Substitutions in a nanobody against a SpoIIAA-like protein

The target is a SpoIIAA-like protein from Hymenobacter: MTPVFANDAGELLAHPAGYALLRYRPGATDVEALAALLTRMGRLLVQRRWSYLLSDALELPTLPPACKDWMVTEWIGGRIERPPVVHVAVVQPAAVLARLSTYEMQAQAQGRTRYYHFADEPAAHAFVVARLGG

The starting nanobody, numbered sequentially and not by an antibody scheme, is: EVQLVESGGGLVQPGGSLRLSCAASGFTFSENEMHWVRQAPGKGLEWIGRIDEKGKTKYAPSLKSLVTISRDNSKNTLYLQMNSLRAEDTATYYCVRLAVDRHGNASVHWGQGTTVTVSS

Here is the predicted structure of the unmutated complex.
Amino acid sequence: MTPVFANDAGELLAHPAGYALLRYRPGATDVEALAALLTRMGRLLVQRRWSYLLSDALELPTLPPACKDWMVTEWIGGRIERPPVVHVAVVQPAAVLARLSTYEMQAQAQGRTRYYHFADEPAAHAFVVARLGG
Amino acid sequence: EVQLVESGGGLVQPGGSLRLSCAASGFTFSENEMHWVRQAPGKGLEWIGRIDEKGKTKYAPSLKSLVTISRDNSKNTLYLQMNSLRAEDTATYYCVRLAVDRHGNASVHWGQGTTVTVSS
């Protein structure tokens, strides 16, 4: 895997199977760090012409309102550069409140972002590889 | 329309017990996973526990000896029994519904909360 970007909110990698891999860190409570991370993610997907994202949210904290608002408006709403349709294999947050908050945000997707939920990264990887034909 | 109405809060002395209720309407209660969450004044949200559609419970480790979640599907009511109450249990207590459809779309509904004050 090729590292692309990292900060306190997480790390972004280009996976050789042809998808973006995003791993959140417990520091994903700062809206500026989160915005930088997700903006780079959208750019990677566009530059590589990829439509699949493995989002490892195992360590994702309960997001503050500013972070949730940013994700709904900018990422889900498509204000940042991103493909028109993205398929997201989500490794679910371990923390129950974070998991509930994630479901609330995903309800805003309106077909632009399709979500598939998994307990661990190997299961999510297998799903993405199968969808990519490989 | 989904409605969740908590009740049973109030003033209780340390060491006391209290049972909170959550009356549910607007959905098939028996098929839904239900949660209790609380928020102490000036603090963040704290997950207490959940009960699934089969009646299986899970609790926050720090609270599991102090609380019991139950449901009565014939009354569309969720319960939280709290024992050996302490001042740090003073909070607003919320009933929460989690629904995930067959397509993976999720919805979360919160009640308005009921306030428990533990004070001498």

Every structure and every verdict on binding here is computed, not measured.

1. The first step is V108P in the binder's CDR3, where valine rests against target L100, Y103 and E104. Predicted binding moves sharply downward, and the starting design remains the parent sequence. The variant cannot be placed reliably on the target. Proline restricts the backbone and removes an amide hydrogen, so it may distort the loop as well as alter the packing.

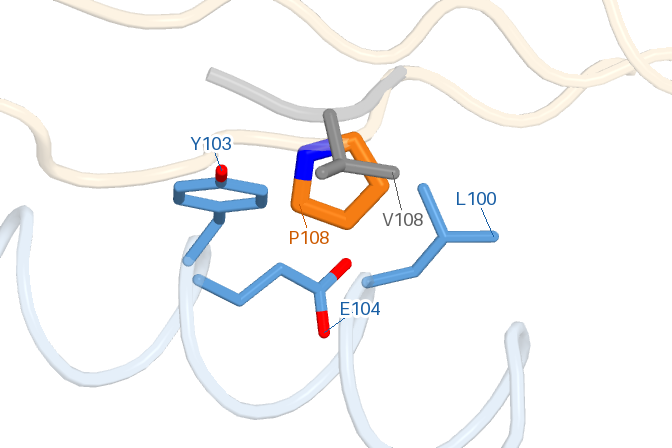
V108P with target L100, Y103 and E104, showing the old side chain in gray, the new one in orange and target residues in blue. Each close-up shows one of several predicted models, with close polar atoms joined by dashes; only those that persist from model to model count as bonds in the text.

2. V100F enlarges a CDR3 valine that lies against target Y103. The predicted effect on binding is about neutral, and the substitution is not kept. Phenylalanine meets the same tyrosine, which suggests that there is room for a ring here but that valine already supplies the useful hydrophobic contact.

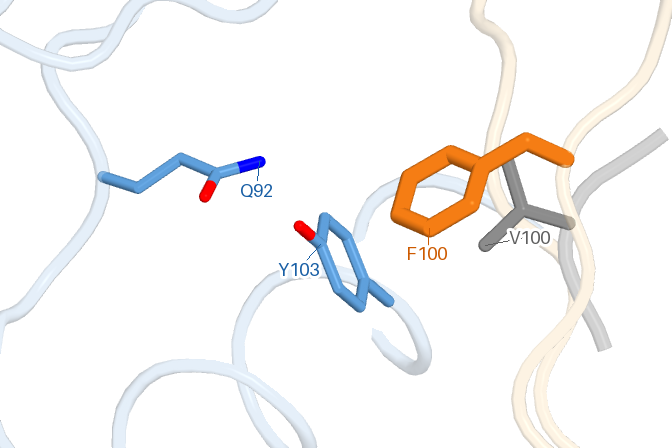
V100F with target Q92 and Y103.

3. H35I/L98Y/V100Y/V108L alters CDR1 and CDR3 together. Binder H35 grazes target V96 and L100, while the three CDR3 residues together cover target L100, Y103 and E104. The computed change in binding is a large decrease, so the parent sequence stands. No dependable complex emerges. Three larger side chains may overcrowd the target helix, although no single substitution can be blamed.

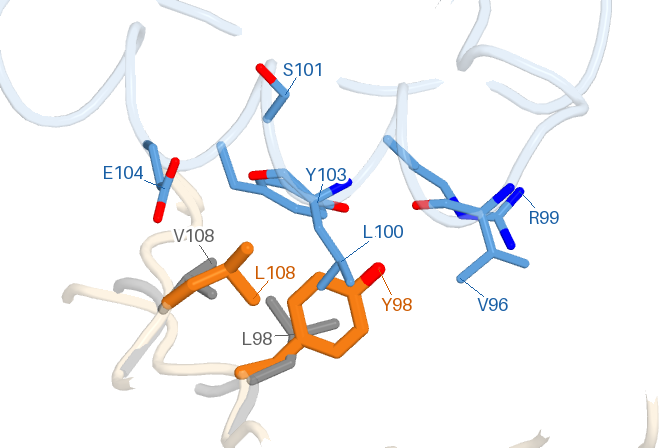
L98Y and V108L with target V96, R99, L100, S101, Y103 and E104.

4. V108F puts an aromatic ring in place of the binder valine that touches target L100, Y103 and E104. Binding-wise, the variant is predicted to be severely impaired, and it is dropped. Its position on the target is uncertain. Taken with the proline result, this suggests a site that needs both a compact side chain and an ordinary backbone.

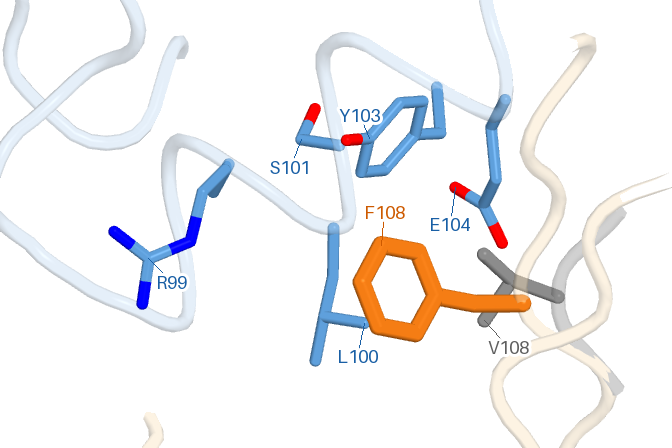
V108F with target R99, L100, S101, Y103 and E104.

5. A106G removes the methyl group with which this CDR3 residue touches target Y103. The predicted direction for binding is upward, and the variant becomes the parent sequence. The backbone of binder G106 now forms a hydrogen bond to target Q106. Glycine probably lets the loop approach or bend in a way that a side chain hinders, exchanging a small hydrophobic contact for a polar one.

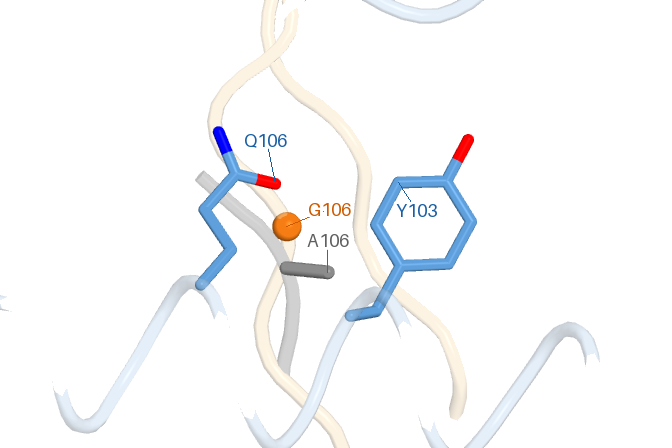
A106G with target Y103 and Q106.

6. L98I/A99V/N105D/G106A lies wholly in CDR3. Binder L98 sits against target L100 and Y103, binder A99 has no lasting contact, and binder N105 and G106 both hydrogen-bond to target Q106. The modelled effect on binding is strongly detrimental, and the set is discarded. I98 keeps the leucine's partners, but D105 only brushes target Y115 and H117, and A106 leans on target Y103 and H117. The nanobody shifts, gaining a backbone bond from its G104 to target H117 while losing contacts that include its V37 against target L97. Loss of the bonds to target Q106 plausibly contributes.

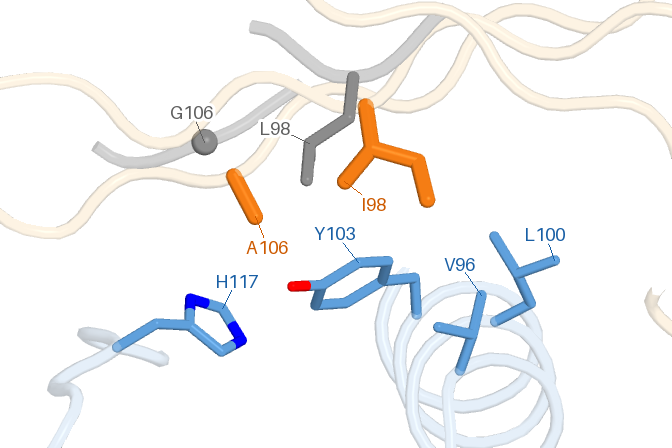
L98I and G106A with target V96, L100, Y103 and H117.

7. K54S replaces a CDR2 lysine that has no persistent contact with the target. The predicted change in binding is essentially none, and the parent sequence keeps lysine. Serine finds no partner either, so length and charge appear to matter little here.

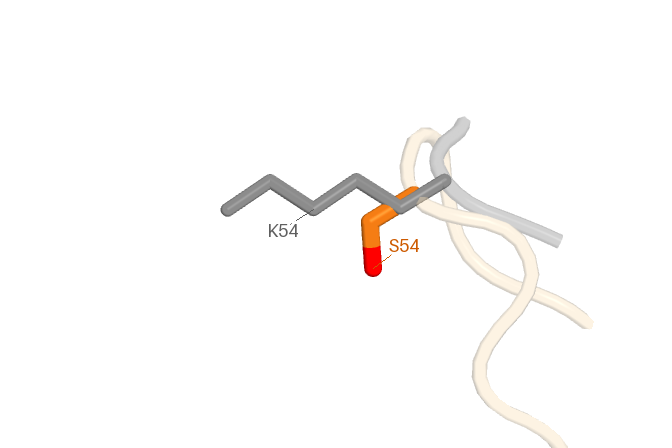
K54S, with no target residue near enough to be drawn.

8. E31K/L98I/A99V/G106A combines a charge reversal in CDR1 with three substitutions from step 6. Binder E31 and A99 lack stable contacts, L98 meets target L100 and Y103, and G106 bonds to target Q106. In binding terms the variant is predicted to be impaired, and it is set aside. K31 and V99 remain unengaged, I98 keeps the leucine's partners, and A106 again meets target Y103 and H117 as the nanobody shifts. The shift therefore does not require N105D. The milder loss hints that binder N105 is worth keeping, though E31K also distinguishes the two variants.

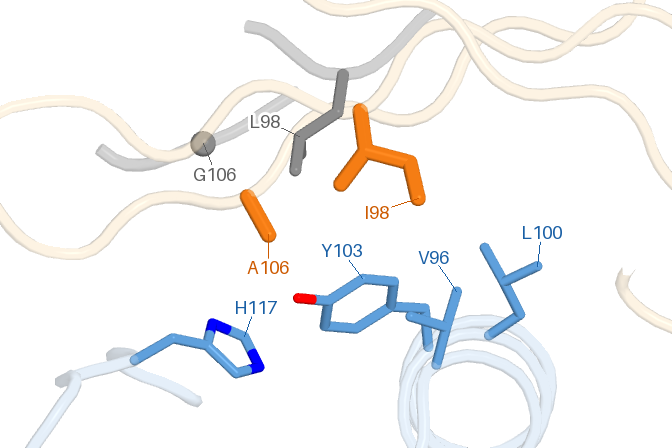
L98I and G106A beside target V96, L100, Y103 and H117.

9. L98D places a carboxylate where the CDR3 leucine contacts target L100 and Y103. Predicted binding goes steeply downward, so leucine stays. No trustworthy arrangement of the complex is found. The likely cost is twofold: hydrophobic packing is lost, and a charge would have to shed water to sit against a largely nonpolar surface.

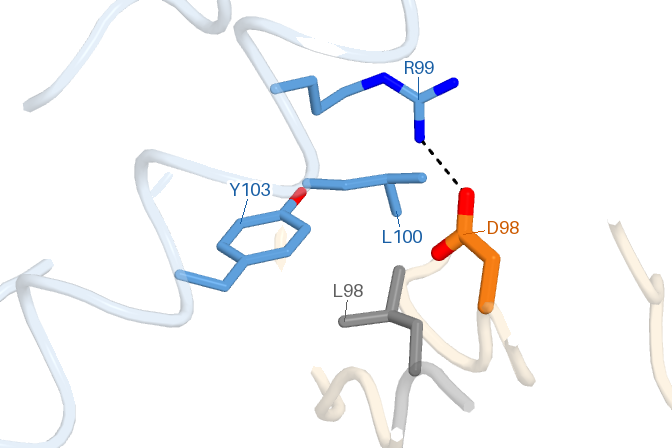
L98D with target R99, L100 and Y103.

10. V96W changes the binder's own V96, at the base of CDR3, which lightly touches target L100. The expected effect on binding is highly detrimental, and the parent sequence is retained. The variant has no well-defined placement. A light contact need not mean spare room, and tryptophan may collide with the target or disturb the base of the loop.

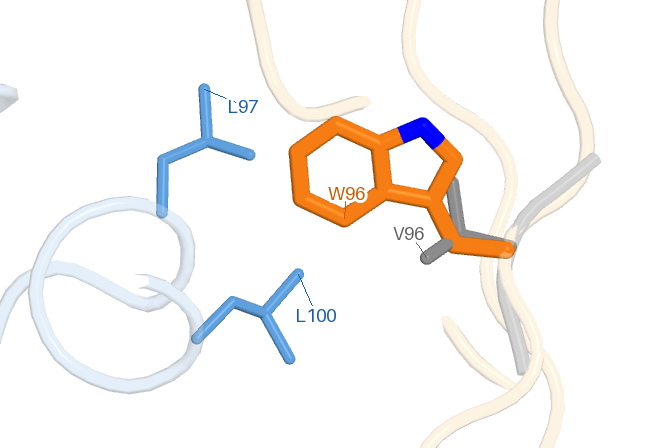
Binder V96W with target L97 and L100.

11. K58D/L98M/H103D/S107L makes one substitution in CDR2 and three in CDR3. Of the old residues, only L98 has steady contacts, with target L100 and Y103. The computed change in binding is an increase, and all four enter the parent sequence. Binder M98 keeps both contacts and also reaches target R99. D103 skims target Y115, L107 skims target Y103 and A107, and D58 has no regular partner. Nearby, binder N105 and G106 gain hydrogen bonds to the backbone of target Y115 and A107, respectively, and binder V108 gains packing against target L100. Flexible methionine may fit the helix better, but the credit belongs to the group.

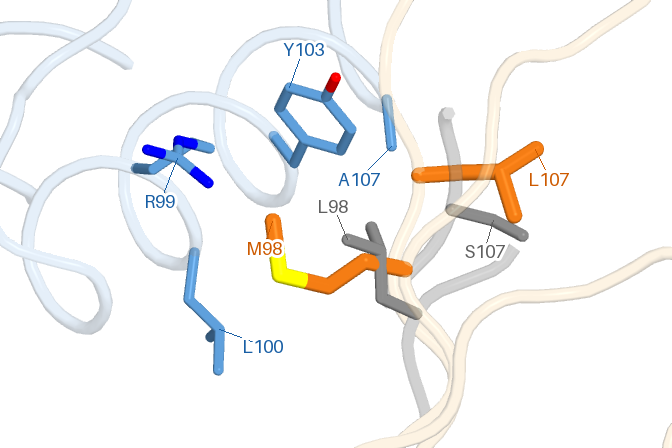
L98M and S107L with target R99, L100, Y103 and A107.

12. D101G removes a CDR3 side chain that makes no sustained contact with the target. The predicted effect on binding is favorable, and the substitution is carried forward. Glycine makes no such contact either, but binder N105 gains a hydrogen bond to the backbone of target Q106. The benefit seems indirect, with added flexibility or the loss of a charge perhaps helping the loop settle.

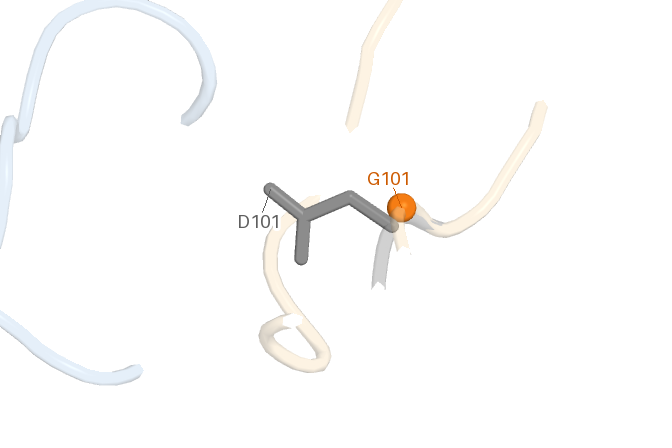
D101G, with no target residue close enough to show.

13. D103T/N105G/G106T/V108W changes four contacting residues in CDR3. The backbone of D103 bonds to target R114, N105 bonds to the backbone of target Q106, T113 and Y115, G106 bonds to target Q106 and A107, and V108 touches target L100, Y103 and E104. Binding-wise, the modelled variant is greatly impaired and is not adopted. No reliable structure is available to separate the causes. Tryptophan may repeat the crowding suspected in step 4, while the other substitutions could dismantle the hydrogen-bond network.

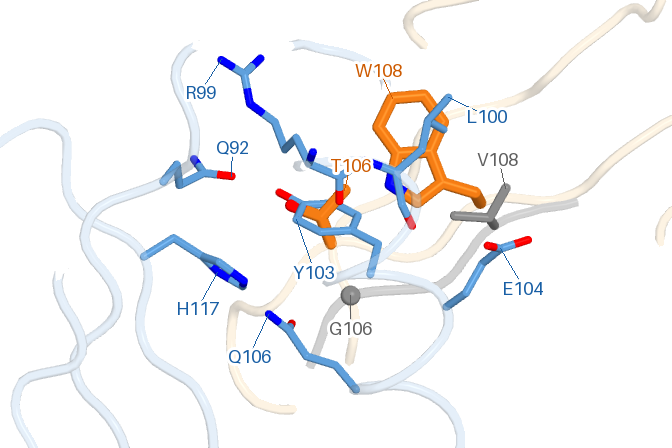
V108W and G106T with target residues including L100, Y103, E104, Q106 and H117.

14. R50D/M98W/N105V/L107M spans CDR2 and CDR3. Binder R50 lies near the like-charged target R99, M98 contacts target R99, L100 and Y103, N105 bonds to the target backbone, and L107 grazes target Y103 and A107. Predicted binding turns sharply downward, and the parent sequence holds. The complex cannot be modelled with confidence. Any electrostatic relief from R50D may be outweighed by tryptophan's bulk or the loss of the asparagine amide, so the value of that charge reversal remains unknown.

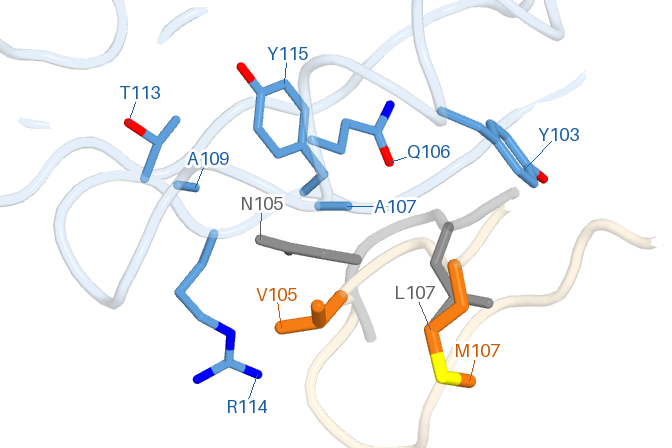
N105V and L107M with target residues including Y103, Q106, A107, T113 and Y115.

15. G106V adds a branched side chain where the CDR3 backbone bonds to target Q106 and A107. The computed effect on binding is strongly detrimental, and glycine is kept. Valine lies against target Y103 and H117, and binder G104 bonds to that histidine, much as with alanine in steps 6 and 8. Meanwhile binder M98 loses target R99, D103 loses target R114, and N105 loses its bond to the backbone of target Q106. This single substitution supports the inference that a side chain here displaces the loop, at a cost its new contacts do not repay.

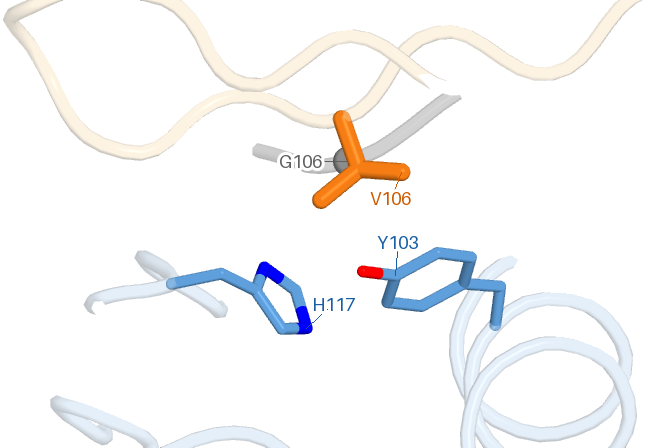
G106V with target Y103 and H117.

16. N105T replaces the CDR3 asparagine that bonds to the backbone of target Q106, T113 and Y115 and also nestles against Q106 and Y115. The predicted change in binding is a decrease, so asparagine stays. Threonine only brushes target Q106, Y115 and H117. Binder V100 and G104 gain contacts with target H117, while the bonds from binder D103 to target R114 and from G106 to target A107 disappear. A short, branched hydroxyl side chain apparently cannot replace an amide that reaches farther and offers several bonding groups.

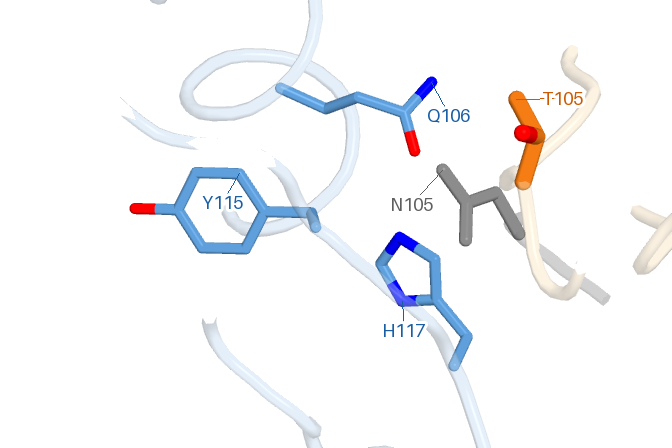
N105T with target Q106, Y115 and H117.

The best design is the parent sequence established in step 12. It carries K58D/L98M/D101G/H103D/A106G/S107L and is predicted to bind far better than the starting nanobody, with a confidently modelled interface.

Its sequence is: EVQLVESGGGLVQPGGSLRLSCAASGFTFSENEMHWVRQAPGKGLEWIGRIDEKGKTDYAPSLKSLVTISRDNSKNTLYLQMNSLRAEDTATYYCVRMAVGRDGNGLVHWGQGTTVTVSS

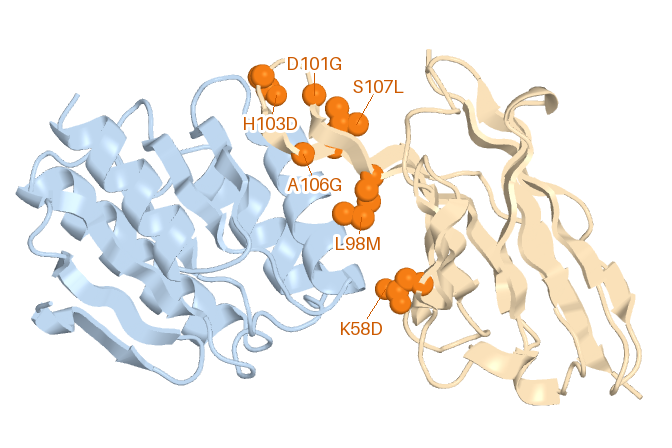
The whole final complex, with the target in pale blue, the binder in pale orange and side chains that differ from the start as orange spheres.

The predictions favor a binder that covers the target's helical surface with closely fitting hydrophobic groups. Framework V37, L45 and W47 gather around target L97, with W47 also touching target V96, and framework W110 hydrogen-bonds to target E104, although no step tests these positions. In CDR3, the preferred residues are a flexible nonpolar side chain at 98, methionine in the best design, and a compact valine at 108. Binder position 100 accepts either valine or phenylalanine against target Y103.

The predictions also favor a pliable CDR3 that hydrogen-bonds to target Q106, A107 and the strand from T113 to Y115. This calls for asparagine at binder position 105 and glycine at 106, with glycine at 101 apparently helping indirectly. The changes to avoid in the binder are aspartate at 98, tryptophan at 96, proline or a bulky ring at 108, and a side chain at 106. New contacts with target H117 are no substitute, since every variant that gains them is predicted to bind less well than its parent sequence.